# Substitutions in a minibinder against a Streptomyces barstar family protein

The target is a barstar family protein from Streptomyces, or possibly one domain of it. The binding site combines β-strands with their neighbouring loops and presents hydrophobic side chains, arginines and exposed backbone.

Target sequence: MPWVHVVPEQGALPVDLLLTGRTYVARLDGRQMCDTDAVFQQFYDGLRLPDYFGWNWNALHDCLGDLAWLPADQYVLIVEAADAALPDDPATRRQLFRTLLRAGRRWSSVKRPEGIDLSRLLVVMSCDAASVADVREQVRSCWEETVSSADSSAVSSPVSSAVSSTASP

Starting sequence of the 73-residue binder: GISEKEYSQVLLALIVPPGEELEKKLKKLFEKNGGEPIYDHNNPEYMKIVIDYIEKNKSPELAKAVKEMFESQ

Backbone model:
Amino acid sequence: MPWVHVVPEQGALPVDLLLTGRTYVARLDGRQMCDTDAVFQQFYDGLRLPDYFGWNWNALHDCLGDLAWLPADQYVLIVEAADAALPDDPATRRQLFRTLLRAGRRWSSVKRPEGIDLSRLLVVMSCDAASVADVREQVRSCWEETVSSADSSAVSSPVSSAVSSTASP
Amino acid sequence: GISEKEYSQVLLALIVPPGEELEKKLKKLFEKNGGEPIYDHNNPEYMKIVIDYIEKNKSPELAKAVKEMFESQ
Repeated sequence: MPWVHVVPEQGALPVDLLLTGRTYVARLDGRQMCDTDAVFQQFYDGLRLPDYFGWNWNALHDCLGDLAWLPADQYVLIVEAADAALPDDPATRRQLFRTLLRAGRRWSSVKRPEGIDLSRLLVVMSCDAASVADVREQVRSCWEETVSSADSSAVSSPVSSAVSSTASP
Repeated sequence: GISEKEYSQVLLALIVPPGEELEKKLKKLFEKNGGEPIYDHNNPEYMKIVIDYIEKNKSPELAKAVKEMFESQ
């Protein structure tokens, strides 16, 4: 998944994001993400989510696919200390990762629609160097679940999902 | 020189994370611009801060390459 990267805290970032013009940077702190409400608070503060934000995962997904209240040419969402997020709740941590992956997918274009929006979202998760491989595997696993679920609902259309799940290096 | 991808990677690496010295200089610039954490890569004042930082803390050769790419755009 090229729109979500897991890096060590001081690591270089290989990116497909072309930085032109104005970049809005949101920094979320994984150490503060002790439960679901704390996760939503981090997003609310970092992305200045609007007053109509519904404080649930679907509402967060909708906001991450919009960002119109933050006019910029591209967006970088940094989850610092991602290995520290939701330490006692792996199911909610997977929900967070799925939400970030779906948002990154939504901003990416596999096909060139007319009026391609040059605004893009990049998600960067930083963590301890010792945790990078584990967090990367959790993200990969969440992506595989997301692709498998979409394929199940579109059983008679095998062509539509082949690009994203097999191209992950 | 450097490619557009290499240029973008260098600039992004300074955002994730910028380091304490660079963050202080950028914070002053953000305050001038209403406090929003906007990294404007077309802004010459922003790019001067970044290029000077690269020269001091990374490599004069890289700073020169970044400067040349910025000026070519």

All structures and binding effects described here are computed, not measured. Each mutant is compared with the parent, the best design so far, and replaces it only if predicted to bind better.

## I15V and D40R

Binder Ile15, in the first helix, rests against target Val25 and hydrogen-bonds through its backbone to target Arg27. Binder Asp40, in a loop, lies against target Arg22. Do I15V and D40R together make a weaker binder?

Prediction: Yes, far weaker, and the parent stays. The mutant has no reliable docked position. Valine may cover too little surface, or the new arginine may repel Arg22, but the two effects cannot be separated.

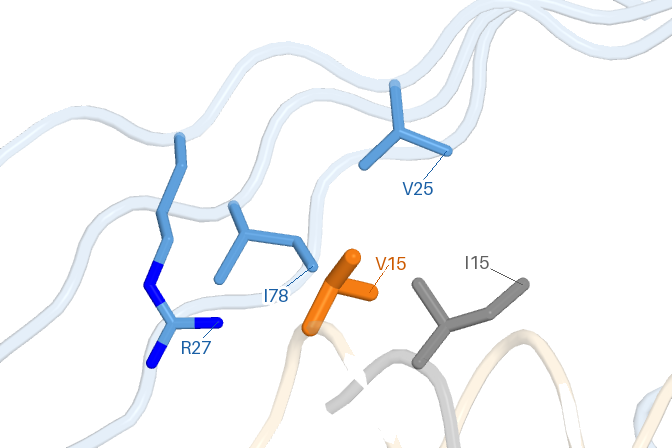
I15V is shown with target Val25, Arg27 and Ile78, with the old side chain gray, the new one orange and target residues blue, as in all close-ups. Dashes in these pictures mark polar contacts in a single prediction; the description keeps to bonds found in a majority of the models.

## I38L

Binder loop residue Ile38 touches target Arg22 and Tyr24. Does I38L weaken or strengthen the grip?

Prediction: Neither; the grip is essentially unchanged, and Ile38 stays. Leucine keeps the Tyr24 contact but loses Arg22. A similarly sized hydrophobic side chain appears to serve about as well.

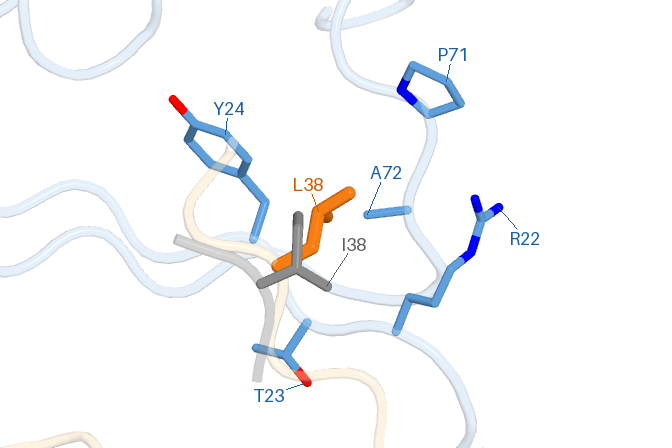
I38L is shown with target Arg22, Tyr24 and Pro71.

## P37K

Binder loop residue Pro37 sits against target Tyr24 and shares a backbone hydrogen bond with target Val25. Is binding impaired by P37K?

Prediction: No, it is about preserved, and the parent stands. Lysine only grazes target Thr23, Tyr24 and Val25, while binder Ser8 gains a hydrogen bond to the backbone of target Leu17. That gain may offset the loss.

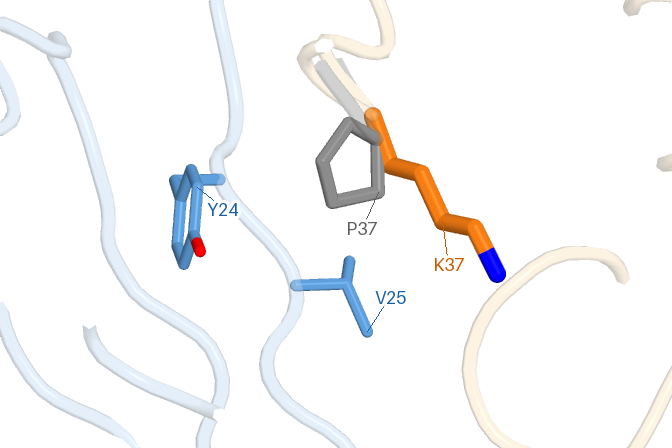
P37K is shown with target Tyr24 and Val25.

## D40F

Binder Asp40 lies against target Arg22. Does D40F, on its own, bring about stronger binding than the parent's?

Prediction: No, binding weakens greatly, and Asp40 stays. No convincing complex emerges. The ring may be too bulky, or the loop may need aspartate's negative charge beside the positive arginine.

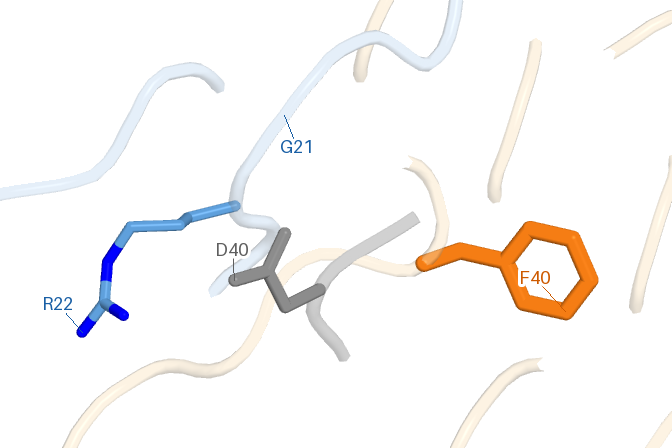
D40F, laid onto the parent's pose, is shown with target Gly21 and Arg22.

## Y39K

Binder loop residue Tyr39 pairs its backbone with target Thr23, covers target Val25 and hydrogen-bonds to target Arg27. Does Y39K make a weaker binder?

Prediction: Yes, much weaker, so it is dropped. The mutant's placement becomes uncertain. Lysine probably cannot replace the ring's broad contact with Val25, and it would bring positive charge near Arg27.

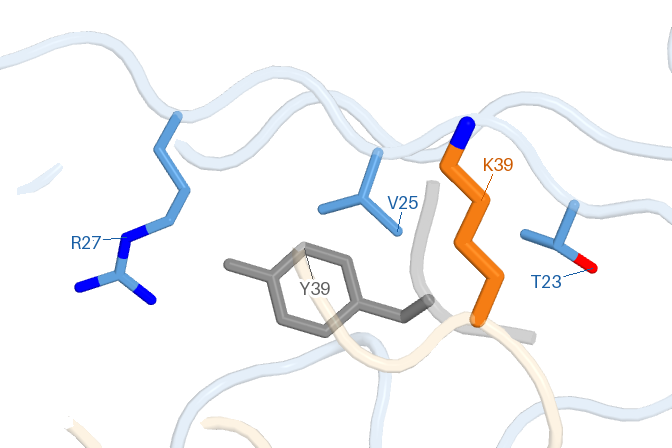
Y39K is shown with target Thr23, Val25 and Arg27.

## E36L

Binder loop residue Glu36 forms a salt bridge with target Arg48. Does E36L loosen or tighten the hold on the target?

Prediction: It tightens it, and this mutant becomes the parent. Leu36 nestles against target Tyr24, Arg48 and Pro71, although binder Ile38 loses touch with Tyr24. Exposed salt bridges compete with water, so covering this largely nonpolar patch is plausibly worth more.

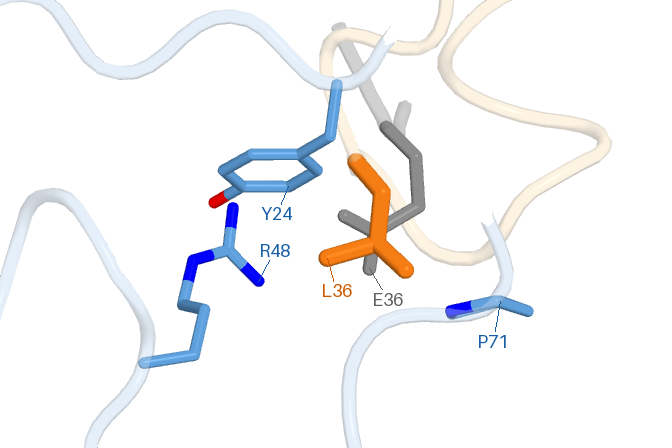
E36L is shown with target Tyr24, Arg48 and Pro71.

## S8N and G35E

Binder Ser8, in the first helix, touches target Leu18 and hydrogen-bonds to the backbone of target Leu19. Binder Gly35, in the loop, bonds through its backbone to target Arg48. Is binding impaired by S8N with G35E?

Prediction: Not at all; it is enhanced, and both substitutions carry forward. Asn8 keeps serine's contacts and adds a hydrogen bond to the backbone of target Leu17. Glu35 retains the backbone bond to Arg48. Elsewhere, binder Ile15 and Tyr39 lose hydrogen bonds to target Arg27, while binder Pro18 gains one. Asparagine's longer reach may help, but neither substitution can be credited alone.

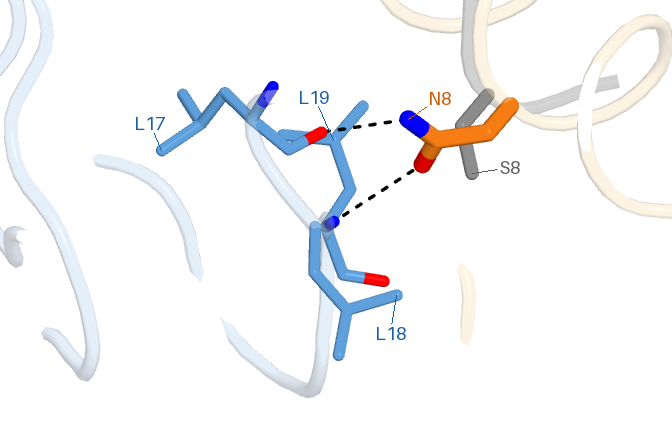
S8N is shown with target Leu17, Leu18 and Leu19.

## I38Y and H41Y

Binder Ile38 now touches target Arg22 and Pro71. Binder loop residue His41 contacts target Leu19 and Thr20 and hydrogen-bonds to the backbone of target Leu19 and Gly21. Do I38Y and H41Y bring about stronger binding?

Prediction: No, binding weakens sharply, and neither is kept. Tyr38 adds contacts with target Tyr24 and Ala72 and a hydrogen bond to the Pro71 backbone. Tyr41 loses the Thr20 contact and the Leu19 hydrogen bond. Either ring could be responsible, and the added contacts evidently do not compensate.

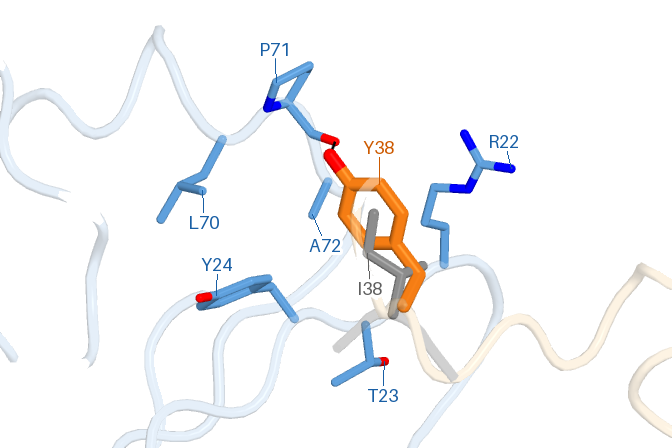
I38Y is shown with target Arg22, Tyr24, Pro71 and Ala72.

## P18H

Binder Pro18, just beyond the first helix, lies against target Arg27 and accepts a backbone hydrogen bond from it. Does P18H make a weaker binder?

Prediction: Yes, weaker, and Pro18 stays. Histidine makes no lasting target contact, and binder Asn8 loses its bond to target Leu17. Proline's rigid ring may hold this loop in a shape that suits Arg27.

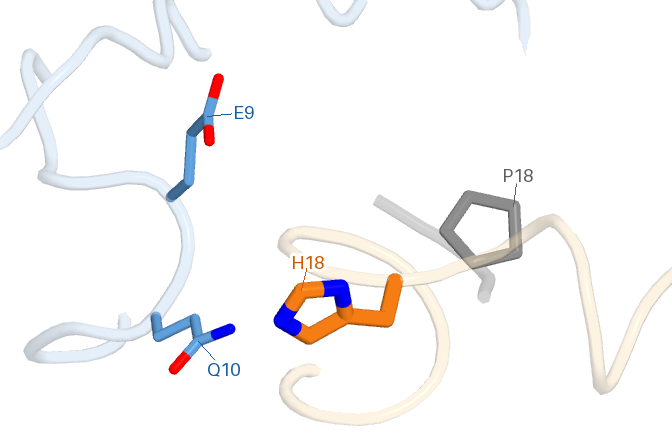
P18H is shown with target Glu9 and Gln10, with the parent laid onto the mutant's pose.

## A13Y

Binder Ala13, in the first helix, has no persistent contact with the target. Does A13Y weaken or strengthen the grip?

Prediction: It weakens it greatly and is discarded. Tyrosine reaches target Ala12, but binder Asn8 loses its bond to target Leu17, and binder Ile15 leaves target Thr23. The large ring may shift how the helix sits.

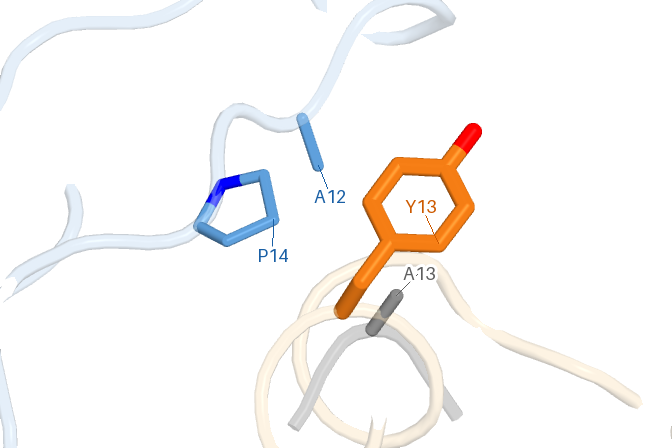
A13Y is shown with target Ala12 and Pro14.

## L11F

Binder Leu11, in the same helix, only brushes target Leu19. Is binding impaired by L11F?

Prediction: Yes, impaired, so Leu11 remains. Phenylalanine meets target Leu17, and binder Tyr7 reaches target Leu19. However, binder Asn8 loses its hydrogen bond to Leu19, and binder Leu12 loses its contact there. The extra bulk seems to displace better interactions.

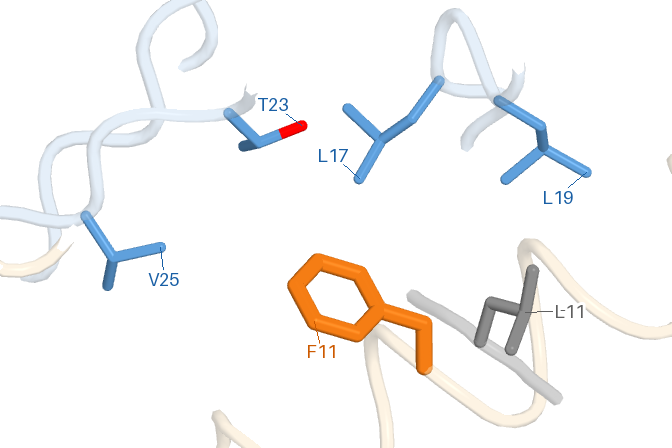
L11F is shown with target Leu17, Leu19, Thr23 and Val25.

## D40S

Binder Asp40 still lies against target Arg22. Does D40S bring about stronger binding than the parent's?

Prediction: No, binding is far weaker, and the parent stands. Serine makes only glancing contact with target Gly21 and Arg22. Since small and large replacements both fare poorly, bulk alone is an unlikely explanation. Aspartate's charge or its influence on loop shape may matter, although no salt bridge is modelled.

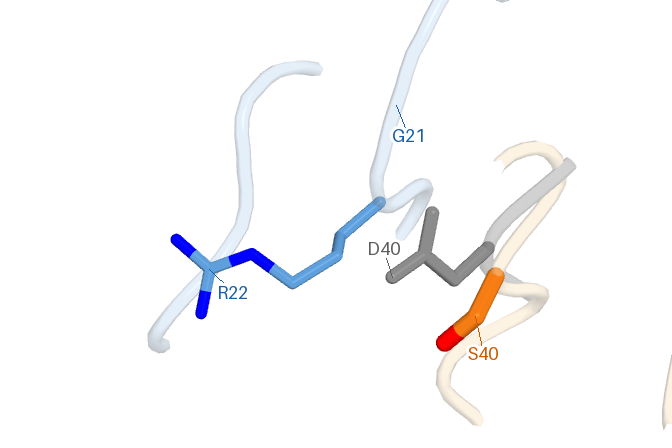
D40S is shown with target Gly21 and Arg22.

## Q9N

Binder Gln9, in the first helix, lightly touches target Val15. Does Q9N make a weaker binder?

Prediction: Yes, far weaker, and Gln9 stays. The shorter amide gains a hydrogen bond to the Val15 backbone, while binder Ile15 loses target Thr23. These contacts hardly explain so large a drop; asparagine's lower helix propensity may contribute.

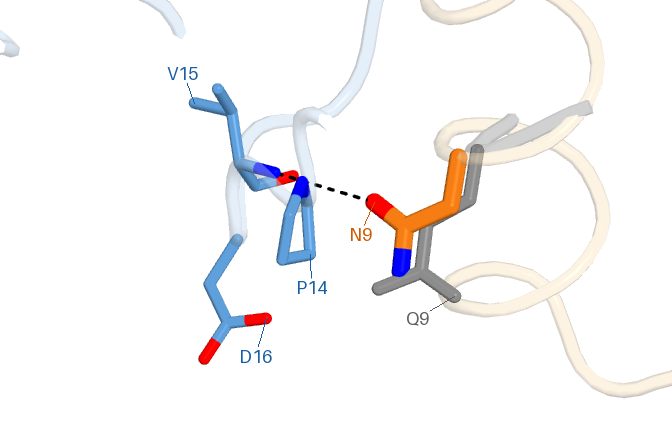
Q9N is shown with target Pro14, Val15 and Asp16.

## I38D

Binder Ile38 sits against target Arg22 and Pro71. Does I38D loosen or tighten the hold?

Prediction: It loosens it severely and is not kept. The mutant finds no dependable binding position. Despite the nearby arginine, this spot appears to need nonpolar surface, which leucine supplies and aspartate does not.

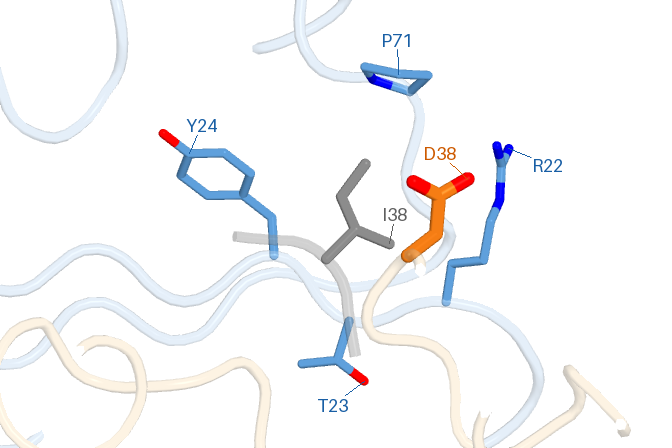
I38D, laid onto the parent's pose, is shown with target Arg22, Tyr24 and Pro71.

## L12I

Binder Leu12, in the first helix, sits among target Leu13, Val15, Leu17 and Leu19. Is binding impaired by L12I?

Prediction: Yes, greatly, so Leu12 remains. Isoleucine exchanges target Leu13 for target Pro14 and keeps the others, while binder Leu36 loses target Pro71. Isoleucine branches closer to the backbone, which may fit this hydrophobic cluster less well.

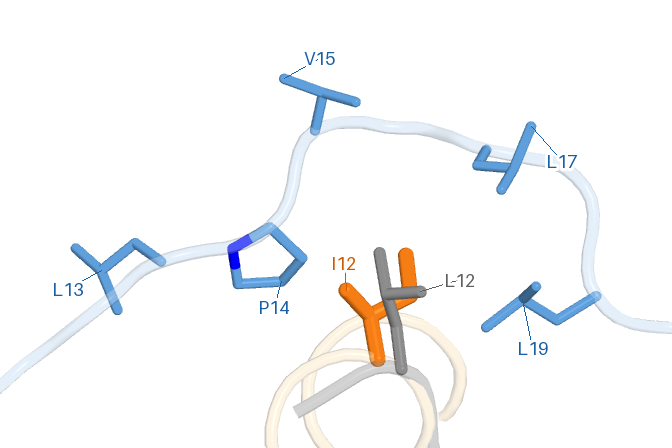
L12I is shown with target Leu13, Pro14, Val15, Leu17 and Leu19.

## L36F

Binder Leu36 touches target Tyr24, Arg48 and Pro71. Does L36F bring about stronger binding?

Prediction: No, binding weakens greatly, and Leu36 stays. Phenylalanine keeps those partners and adds target Leu70, but binder Ile38 loses Pro71. The patch seems to favor a medium-sized hydrophobic residue, with a ring perhaps crowding its neighbours.

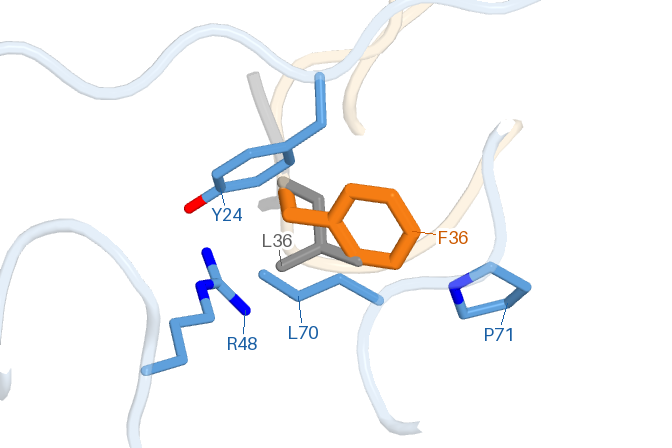
L36F is shown with target Tyr24, Arg48, Leu70 and Pro71.

## K5T and P17L

Binder Lys5, in the first helix, grazes target Asp16. Binder Pro17, in the following loop, is only marginally in contact with target Arg27, Ile78 and Glu80. Do K5T and P17L make a weaker binder?

Prediction: Yes, weaker, and neither is kept. Thr5 brushes target Val15, and Leu17 of the binder rests against target Glu9. Losing a positive charge near Asp16 or placing a nonpolar group beside Glu9 could each be costly; the pair does not reveal which.

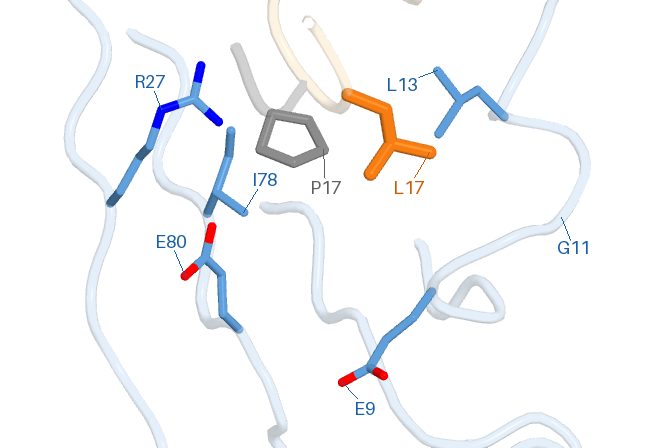
P17L is shown with target Glu9, Arg27, Ile78 and Glu80.

## P17R

Binder Pro17 again just skims target Arg27, Ile78 and Glu80. Does P17R weaken or strengthen the grip?

Prediction: It strengthens it, and the mutant becomes the parent. Arg17 hydrogen-bonds to the backbone of target Pro8, Glu9, Gly11 and Ala12 and lies along target Gln10 and Leu13. Binder Ile15 also trades target Val25 for target Leu19. Arginine's long, donor-rich side chain probably suits this loop's exposed carbonyls, which neither proline's nor leucine's side chain can satisfy.

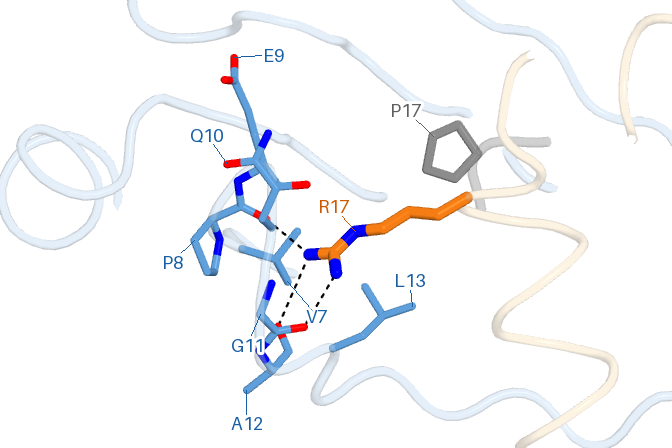
P17R is shown with target Pro8, Glu9, Gln10, Gly11, Ala12 and Leu13.

## The best design

The best design carries S8N, P17R, G35E and E36L. It is predicted to bind far better than the start, and its interface is modelled with confidence.

Final sequence: GISEKEYNQVLLALIVRPGEELEKKLKKLFEKNGELPIYDHNNPEYMKIVIDYIEKNKSPELAKAVKEMFESQ

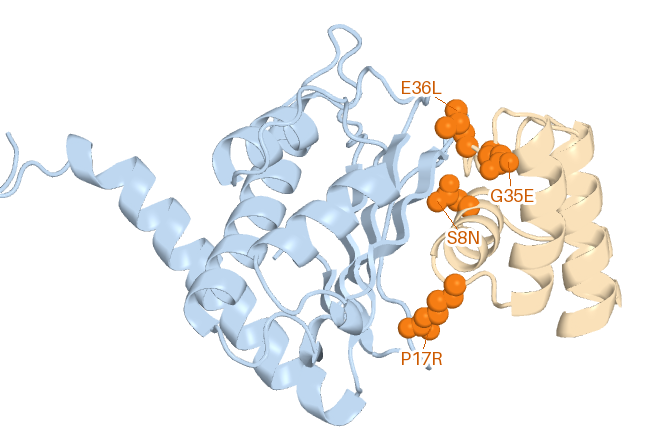
The whole final complex is shown with the target pale blue, the binder pale orange and side chains that differ from the start as orange spheres.

## What this target wants from a binder

The predictions favor a helix with aliphatic side chains of the right shape. Binder Leu12 meets target Val15, Leu17 and Leu19, while binder Ile15 and Val16 cover target Leu19, Val76, Leu13 and Ile78. Around them, polar side chains engage exposed target backbone: binder Arg17 at the Pro8 to Ala12 loop, and binder Asn8, assessed only together with Glu35, at Leu17 and Leu19. Glutamine is favored over asparagine at binder position 9, and proline over histidine at 18, beside target Arg27.

They also favor a binder loop that pairs its backbone with target Thr23 and Val25. It does best with leucine at 36 against target Arg48 and Pro71, isoleucine or leucine at 38, tyrosine at 39 over target Val25, and aspartate at 40 beside target Arg22. Position 37 accepts lysine as well as proline.

The predictions disfavor aromatic bulk at binder positions 11, 13 and 36, isoleucine at 12, aspartate at 38, lysine at 39 and replacing Asp40. A new contact is no guarantee of better predicted binding, especially when it disturbs existing ones.